User: What chemical problem does this site pose? The target is a halobacterial output domain-containing protein from Haloferax, possibly just one domain of it.

Target: MPAEKVPLSIAVVEAVADAQRLDPLNLPAPLTDAVDPDALDALFRNGTGHVSFDYCGNKVTAGADGSVEVTPLKEV

Starting minibinder: SIIVRKDKNGNRYFEYEENGKIERLAVSLEKIGDIYRVTEYRIKDDGTYEPLIIVDLPKEDLKNVPKLFKEASALFLNYL

This is the structural model for those sequences.
């Protein structure tokens, strides 16, 4: 199967949209409101680490391995 | 224009103007073993530090962090 890697920025948007059962186009805000997508894609050059930020009412944690966790924010 | 200031407790922060509104930001750097934690905060009008971005990564990737942060916060990293 040919498509194996996506940029981390794309993985984040798709994971958040999936968690909310929405089309990515219907998310309430673009990713750039939370983080620079190009900077996110270039962040981890050495295979270790993660980044955490709020996006579209969720806590998003994206890892250097391409993993994305999305947890809805219930209360602040 | 970016101005470095200190709060009442002596903690450094910086201000910049965006759309006629003053934003206040701070950055922290913590070494946790071989991992560095860099956190960008917004300082709210009531003085509360709200985390915006938290990054854990090895020393070799620290140079990539300023690109994630708002321009003002990236400049503040040079003061640390």
């Amino acid at each position: 199967m040919p498509a194996e890697k996506v940029p981390l920025s794309i993985a984040v948007v798709e994971a958040v949209a999936d968690a909310q059962r929405l089309d990515p186009l219907n998310l309430p805000a673009p990713l750039t409101d939370a983080v620079d997508p190009d900077a996110l894609d270039a962040l981890f050059r050495n295979g270790t680490g993660h980044v955490s930020f709020d996006y579209c009412g969720n806590k998003v944690t994206a890892g250097a391995d391409g993993s994305v966790e999305v947890t809805p924010l219930k209360e602040v | 224009s970016i101005i470095v200031r200190k709060d009442k407790n002596g903690n450094r922060y910086f201000e910049y103007e965006e759309n006629g509104k003053i934003e206040r930001l701070a950055v922290s750097l913590e070494k946790i073993g071989d991992i560095y934690r860099v956190t960008e905060y917004r300082i709210k009008d009531d003085g509360t530090y709200e985390p915006l971005i938290i990054v854990d990564l090895p020393k070799e990737d620290l140079k990539n962090v300023p690109k994630l942060f708002k321009e003002a916060s990236a400049l503040f990293l040079n003061y640390l």

Expert: A binder must cover a largely hydrophobic helical surface while satisfying the backbone of a neighboring strand. Here, binder Ile54 and Asp56 form backbone hydrogen bonds with target Ser52 and His50, while binder Val55, Leu57 and Leu68 gather around target Leu43. All structures and outcomes here come from computation, not measurement. Each round is compared with the template, the best design so far.

User: What happens with arginine in place of binder Leu57 and valine in place of Pro58?

Expert: Predicted binding is far weaker. Leu57, on the binder's pairing strand, rests against target Leu43 and Phe44, and Pro58, in the following loop, meets target Thr48. The variant has no reliable placement, and the effects of the replacements cannot be separated.

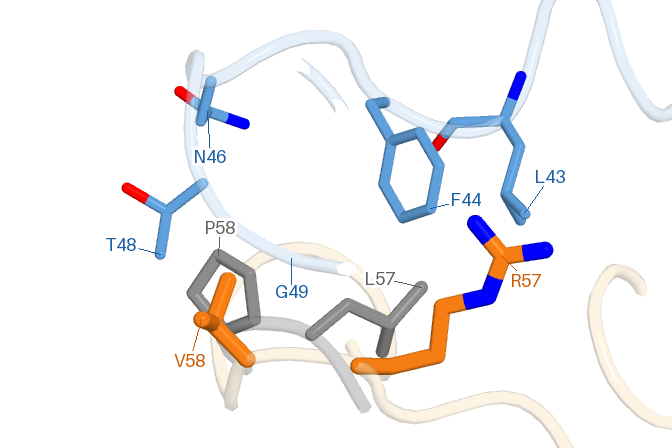
Arg57 and Val58 (orange) overlay the old side chains (gray) in the template's pose, near target Leu43, Phe44 and Thr48 (blue). Throughout, dashed lines are the polar contacts of just the one model drawn; the text goes by what most predictions agree on, which may be fewer bonds.

User: And glutamine in place of Val55, with isoleucine in place of Val65?

Expert: The pair is computed to be very unfavorable, leaving the binding arrangement uncertain. Val55 sits against target Leu43 and Val51, whereas helical Val65 only grazes Leu43. Burying a polar amide at 55 may be costly, but that replacement is not isolated.

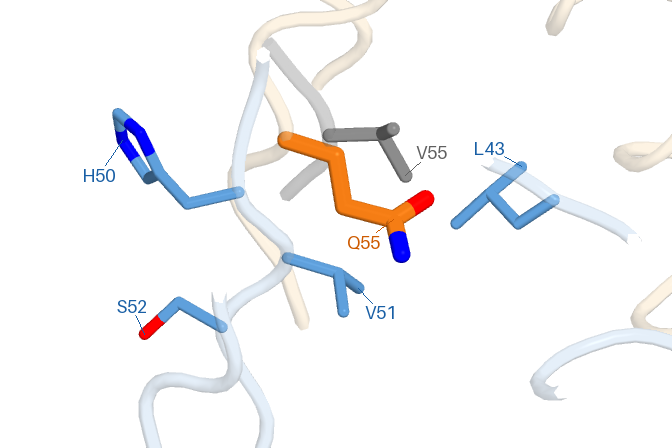
Gln55 is laid onto the template's pose beside target Leu43 and Val51.

User: What about arginine in place of Leu57 alone?

Expert: This design is much less likely to bind, by the model, and has no dependable pose. Arginine therefore does harm without the change at 58, probably because its charge suits target Leu43 and Phe44 poorly.

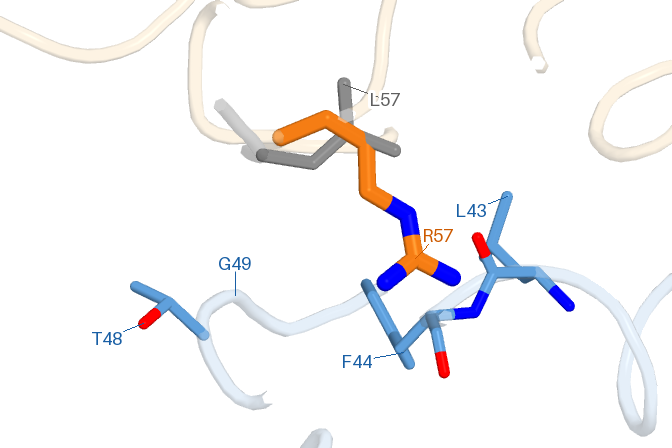
Arg57 is overlaid on the template's pose near target Leu43 and Phe44.

User: How does valine in place of Phe14 fare?

Expert: It is predicted to strengthen binding, and Val14 enters the template. Neither side chain at this position on the binder's second strand keeps contact with the target. Elsewhere, binder Lys70 gains a hydrogen bond to the backbone of target Thr32 and contact with Asp36, suggesting an indirect effect.

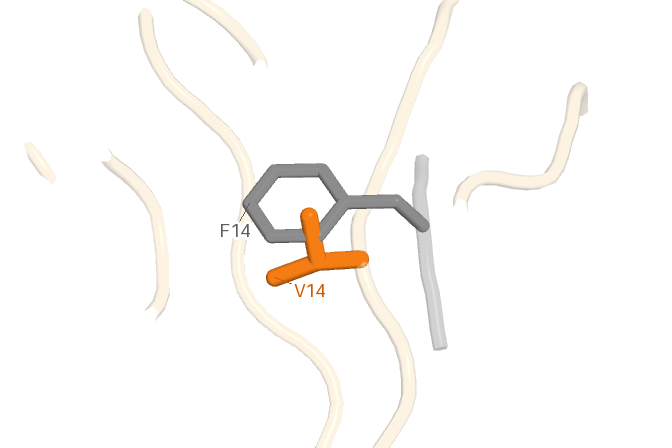
Val14 is shown in place of Phe14, with no target residue close enough to draw.

User: Suppose we take threonine in place of Asp56, glutamate in place of Asp61, tryptophan in place of Asn64 and tyrosine in place of Leu68?

Expert: Predicted binding weakens greatly. In the template, Asp56 pairs with target His50. On the binder's first helix, Asp61 hydrogen-bonds to target Arg45 and Asn46, Asn64 to the backbone of Ala42 and Leu43, and Leu68 covers Val35, Ala39, Leu40 and Leu43. Larger side chains might crowd this region, but no convincing complex emerges, and no single replacement can be blamed.

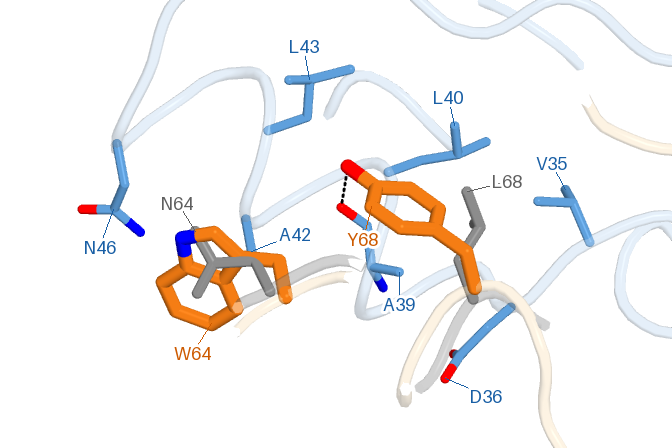
Tyr68 and Trp64 appear with target Ala39, Leu40, Ala42 and Leu43.

User: What of tyrosine in place of Ile35, leucine in place of Ile54, tyrosine in place of Val55 and arginine in place of Lys70?

Expert: Together they are predicted to weaken binding severely, with no trustworthy pose. Binder Ile35 only brushes target Thr48, Ile54 pairs with Ser52, and Lys70 reaches Thr32, Val35 and Asp36. Tyrosine may be too bulky for Val55's spot against target Leu43 and Val51, though the others could contribute.

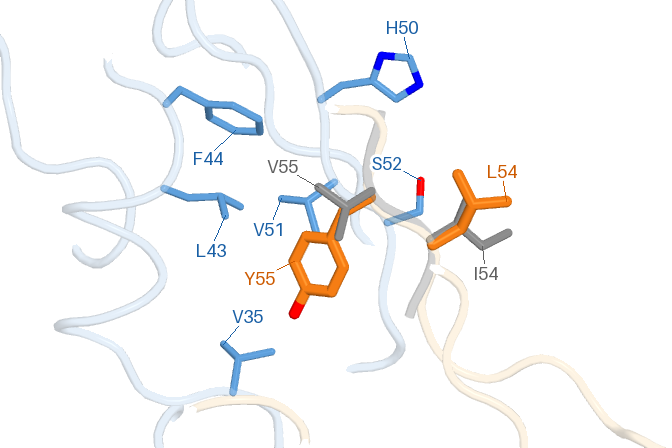
Tyr55 and Leu54 are laid onto the template's pose near target Leu43, Val51 and Ser52.

User: And histidine in place of Leu52?

Expert: The model makes binding far less likely. Leu52, early in the pairing strand, skims target Ser52, Phe53 and Asp54. Histidine adds a backbone hydrogen bond with Asp54, and binder Ile53 gains contact with Phe53. However, binder Val55 loses target Leu43, and Asp61 loses Phe44 and its bond to Arg45. Extending the pairing seems to cost more valuable contacts elsewhere.

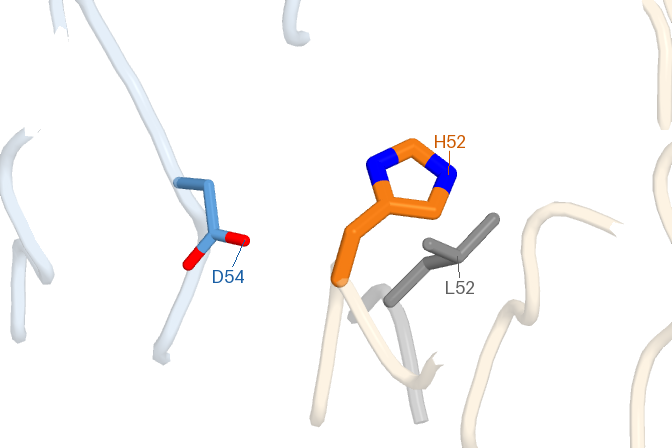
His52 is shown in place of Leu52 beside target Asp54.

User: How about tyrosine in place of Ile54 and threonine in place of Val65?

Expert: Predicted binding is much weaker, and the binder's placement is unresolved. Ile54 bonds to target Ser52 through its backbone, which tyrosine could also do, and Val65 hardly meets Leu43. These contacts do not explain the loss.

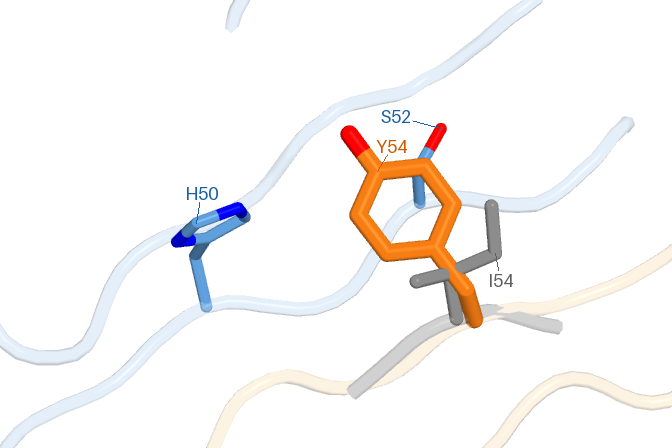
Tyr54 appears near target His50 and Ser52.

User: What does alanine in place of Leu68 do?

Expert: It is computed to be strongly unfavorable, with no well-defined complex. Leucine spans target Val35, Ala39, Leu40 and Leu43, and a methyl group is probably too small to cover that patch.

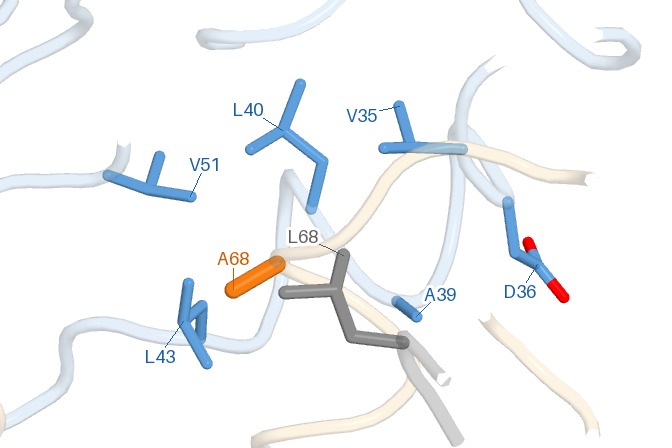
Ala68 is overlaid on the template's pose facing target Ala39, Leu40 and Leu43.

User: And isoleucine in place of Lys67?

Expert: This is predicted to weaken binding. Helical Lys67 lightly touches target Asp36 and Ala39, while isoleucine settles against Ala39. Yet binder Val55 again loses Leu43, and Asp61 loses Phe44 and its bond to Arg45, which may outweigh the gain.

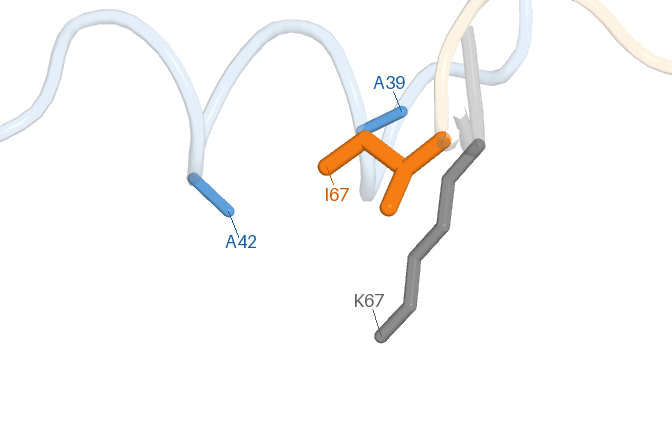
Ile67 is shown with target Ala39 and Ala42.

User: What follows from arginine in place of Glu15 and proline in place of Leu52?

Expert: The design is less likely to bind, by the model. Position 15 has no lasting target contact either way, and proline only skims target Ser52 and Phe53. Binder Pro51 gains contact with target Asp54, and Val55 with Phe44, but Lys70 loses Asp36. These shifts reveal no clear cause.

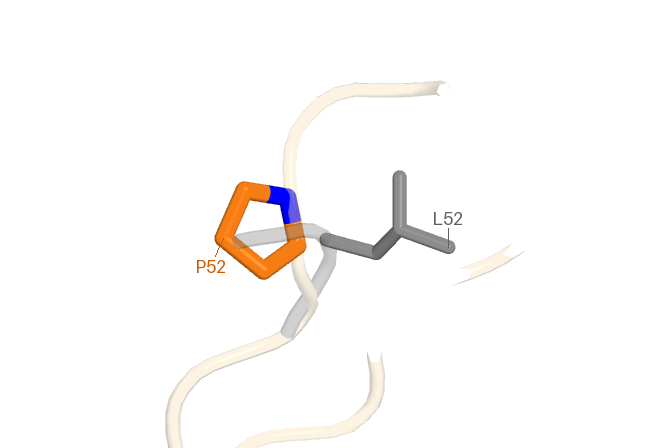
Pro52 is shown in place of Leu52, with no target residue near enough to draw.

User: What about histidine in place of Asp56 and leucine in place of Phe76?

Expert: Predicted binding is stronger, and both join the template. His56 keeps the backbone pairing and packing with target His50, without aspartate's additional hydrogen bond. Position 76, in the binder's second helix, has no steady target contact, and Lys70 loses its bond to target Thr32. The gain cannot be assigned from this pair alone.

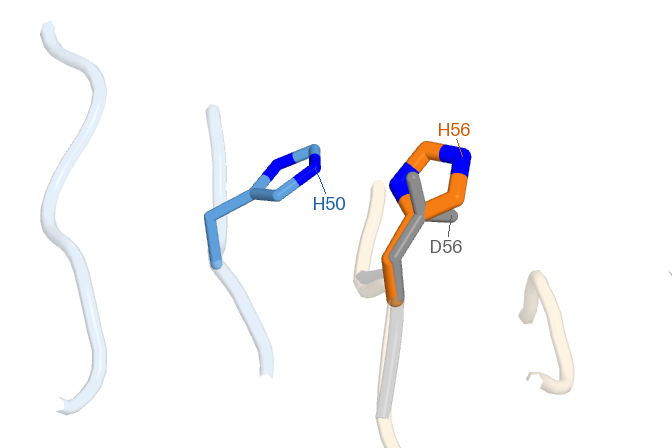
His56 is shown in place of Asp56 beside target His50.

User: And proline in place of Leu52 by itself, on this template?

Expert: It is computed to be highly unfavorable, and no pose is credible. Leucine's contacts are marginal, so the cause may lie in the backbone: proline lacks an amide hydrogen and tends to distort strands. That also fits the milder loss alongside Arg15, though the backgrounds differ.

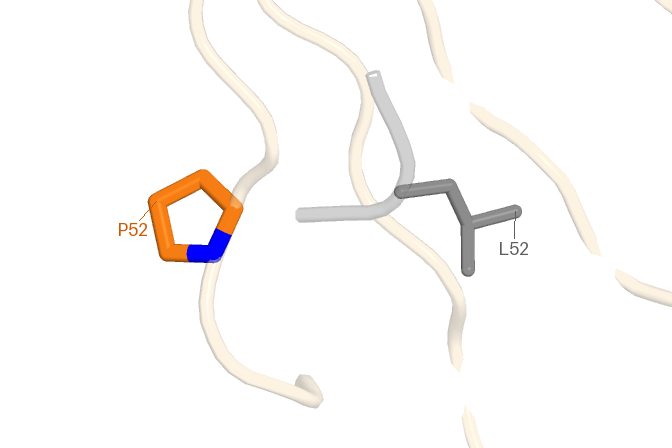
Pro52 is laid onto the template's pose, with no target residue close enough to draw.

User: Take valine in place of Glu17, isoleucine in place of Leu52, serine in place of Glu60 and alanine in place of Ser73. What then?

Expert: The set is predicted to strengthen binding, and all four carry forward. Ser60, in the first helix, hydrogen-bonds to target Asn46, which glutamate only grazed. Ile52 keeps leucine's light contacts, while positions 17 and 73 make no steady ones. The new bond may help, as may isoleucine's preference for strands, but neither is isolated.

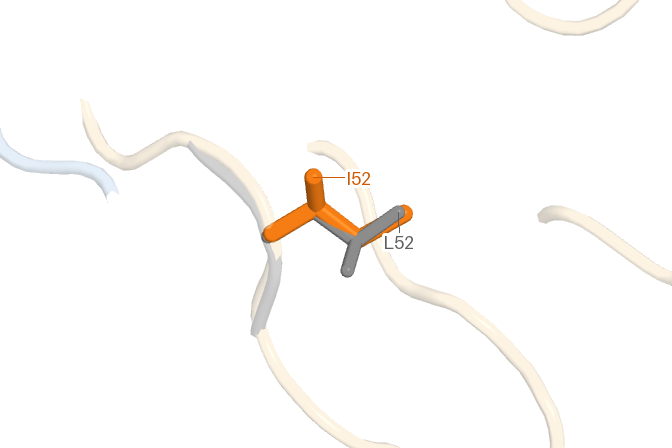
Ile52 is shown in place of Leu52, with no target residue near enough to draw.

User: What about tyrosine in place of Arg24, glutamine in place of Ile53, threonine in place of Ile54 and aspartate in place of His56?

Expert: Binding becomes far less likely, by the model, with no reliable arrangement. Arg24 has no regular target contact, but Ile53 lies against target Val35, and Ile54 and His56 pair with Ser52 and His50. A more polar strand may suit this surface poorly, though the individual effects are unknown.

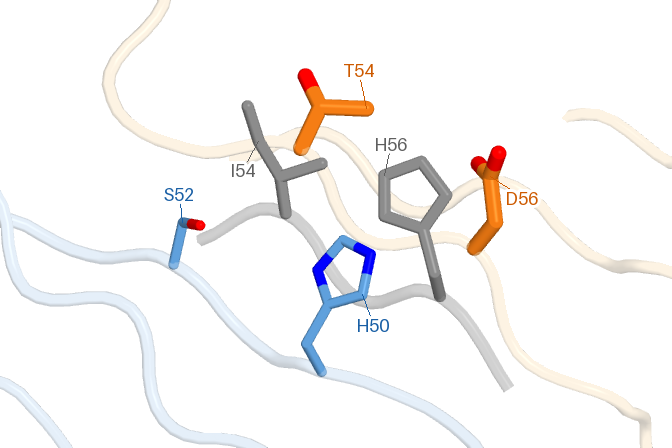
Asp56 and Thr54 are overlaid on the template's pose near target His50 and Ser52.

User: And only aspartate in place of His56?

Expert: Predicted binding is weaker. Aspartate keeps the pairing and packing with target His50 and even regains its extra hydrogen bond. Histidine is thus favored here, perhaps because its ring packs better or costs less to remove from water.

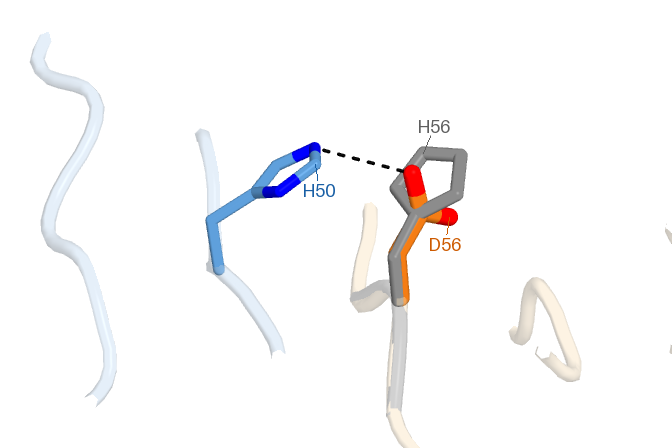
Asp56 is shown in place of His56 next to target His50.

User: How does phenylalanine in place of Leu68 fare?

Expert: The replacement is computed to be unfavorable. The ring keeps leucine's contacts with target Ala39, Leu40 and Leu43 and adds Val35 and Val51. Since alanine also fares poorly, fit seems to matter more than coverage.

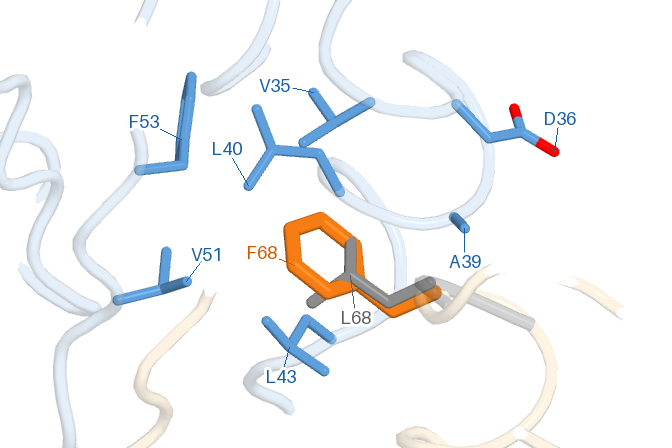
Phe68 appears among target Val35, Ala39, Leu40, Leu43 and Val51.

User: Which design is best overall?

Expert: The template carrying Val14, Val17, Ile52, His56, Ser60, Ala73 and Leu76. Its predicted binding is far stronger than the start's, and its interface is modelled with confidence.

Final sequence: SIIVRKDKNGNRYVEYVENGKIERLAVSLEKIGDIYRVTEYRIKDDGTYEPIIIVHLPKSDLKNVPKLFKEAAALLLNYL

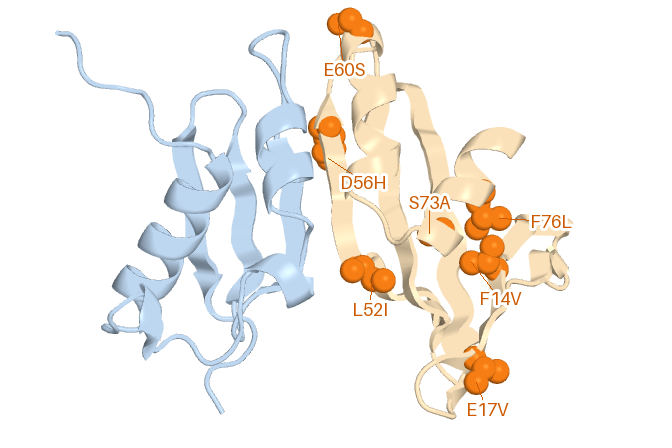
The final complex shows the target in pale blue, the binder in pale orange and the changed side chains as orange spheres.

User: So what does this target want from a binder?

Expert: The predictions favor a strand that pairs with target Ser52 and His50 through binder positions 54 and 56, with histidine over aspartate at 56. They favor aliphatic side chains around target Val35, Leu43, Phe44 and Val51: the best design keeps Ile53, Val55, Leu57 and Leu68, with the clearest evidence at 57 and 68. Short polar residues, binder Ser60, Asp61 and Asn64, supply hydrogen bonds between target Ala42 and Asn46, although their individual value is untested. Valine at 14 helps without steady target contact.

The predictions argue against arginine at 57, alanine or phenylalanine at 68, histidine or proline at 52, and isoleucine at 67. Avoid gaining peripheral contacts at the expense of those around target Leu43, Phe44 and Arg45.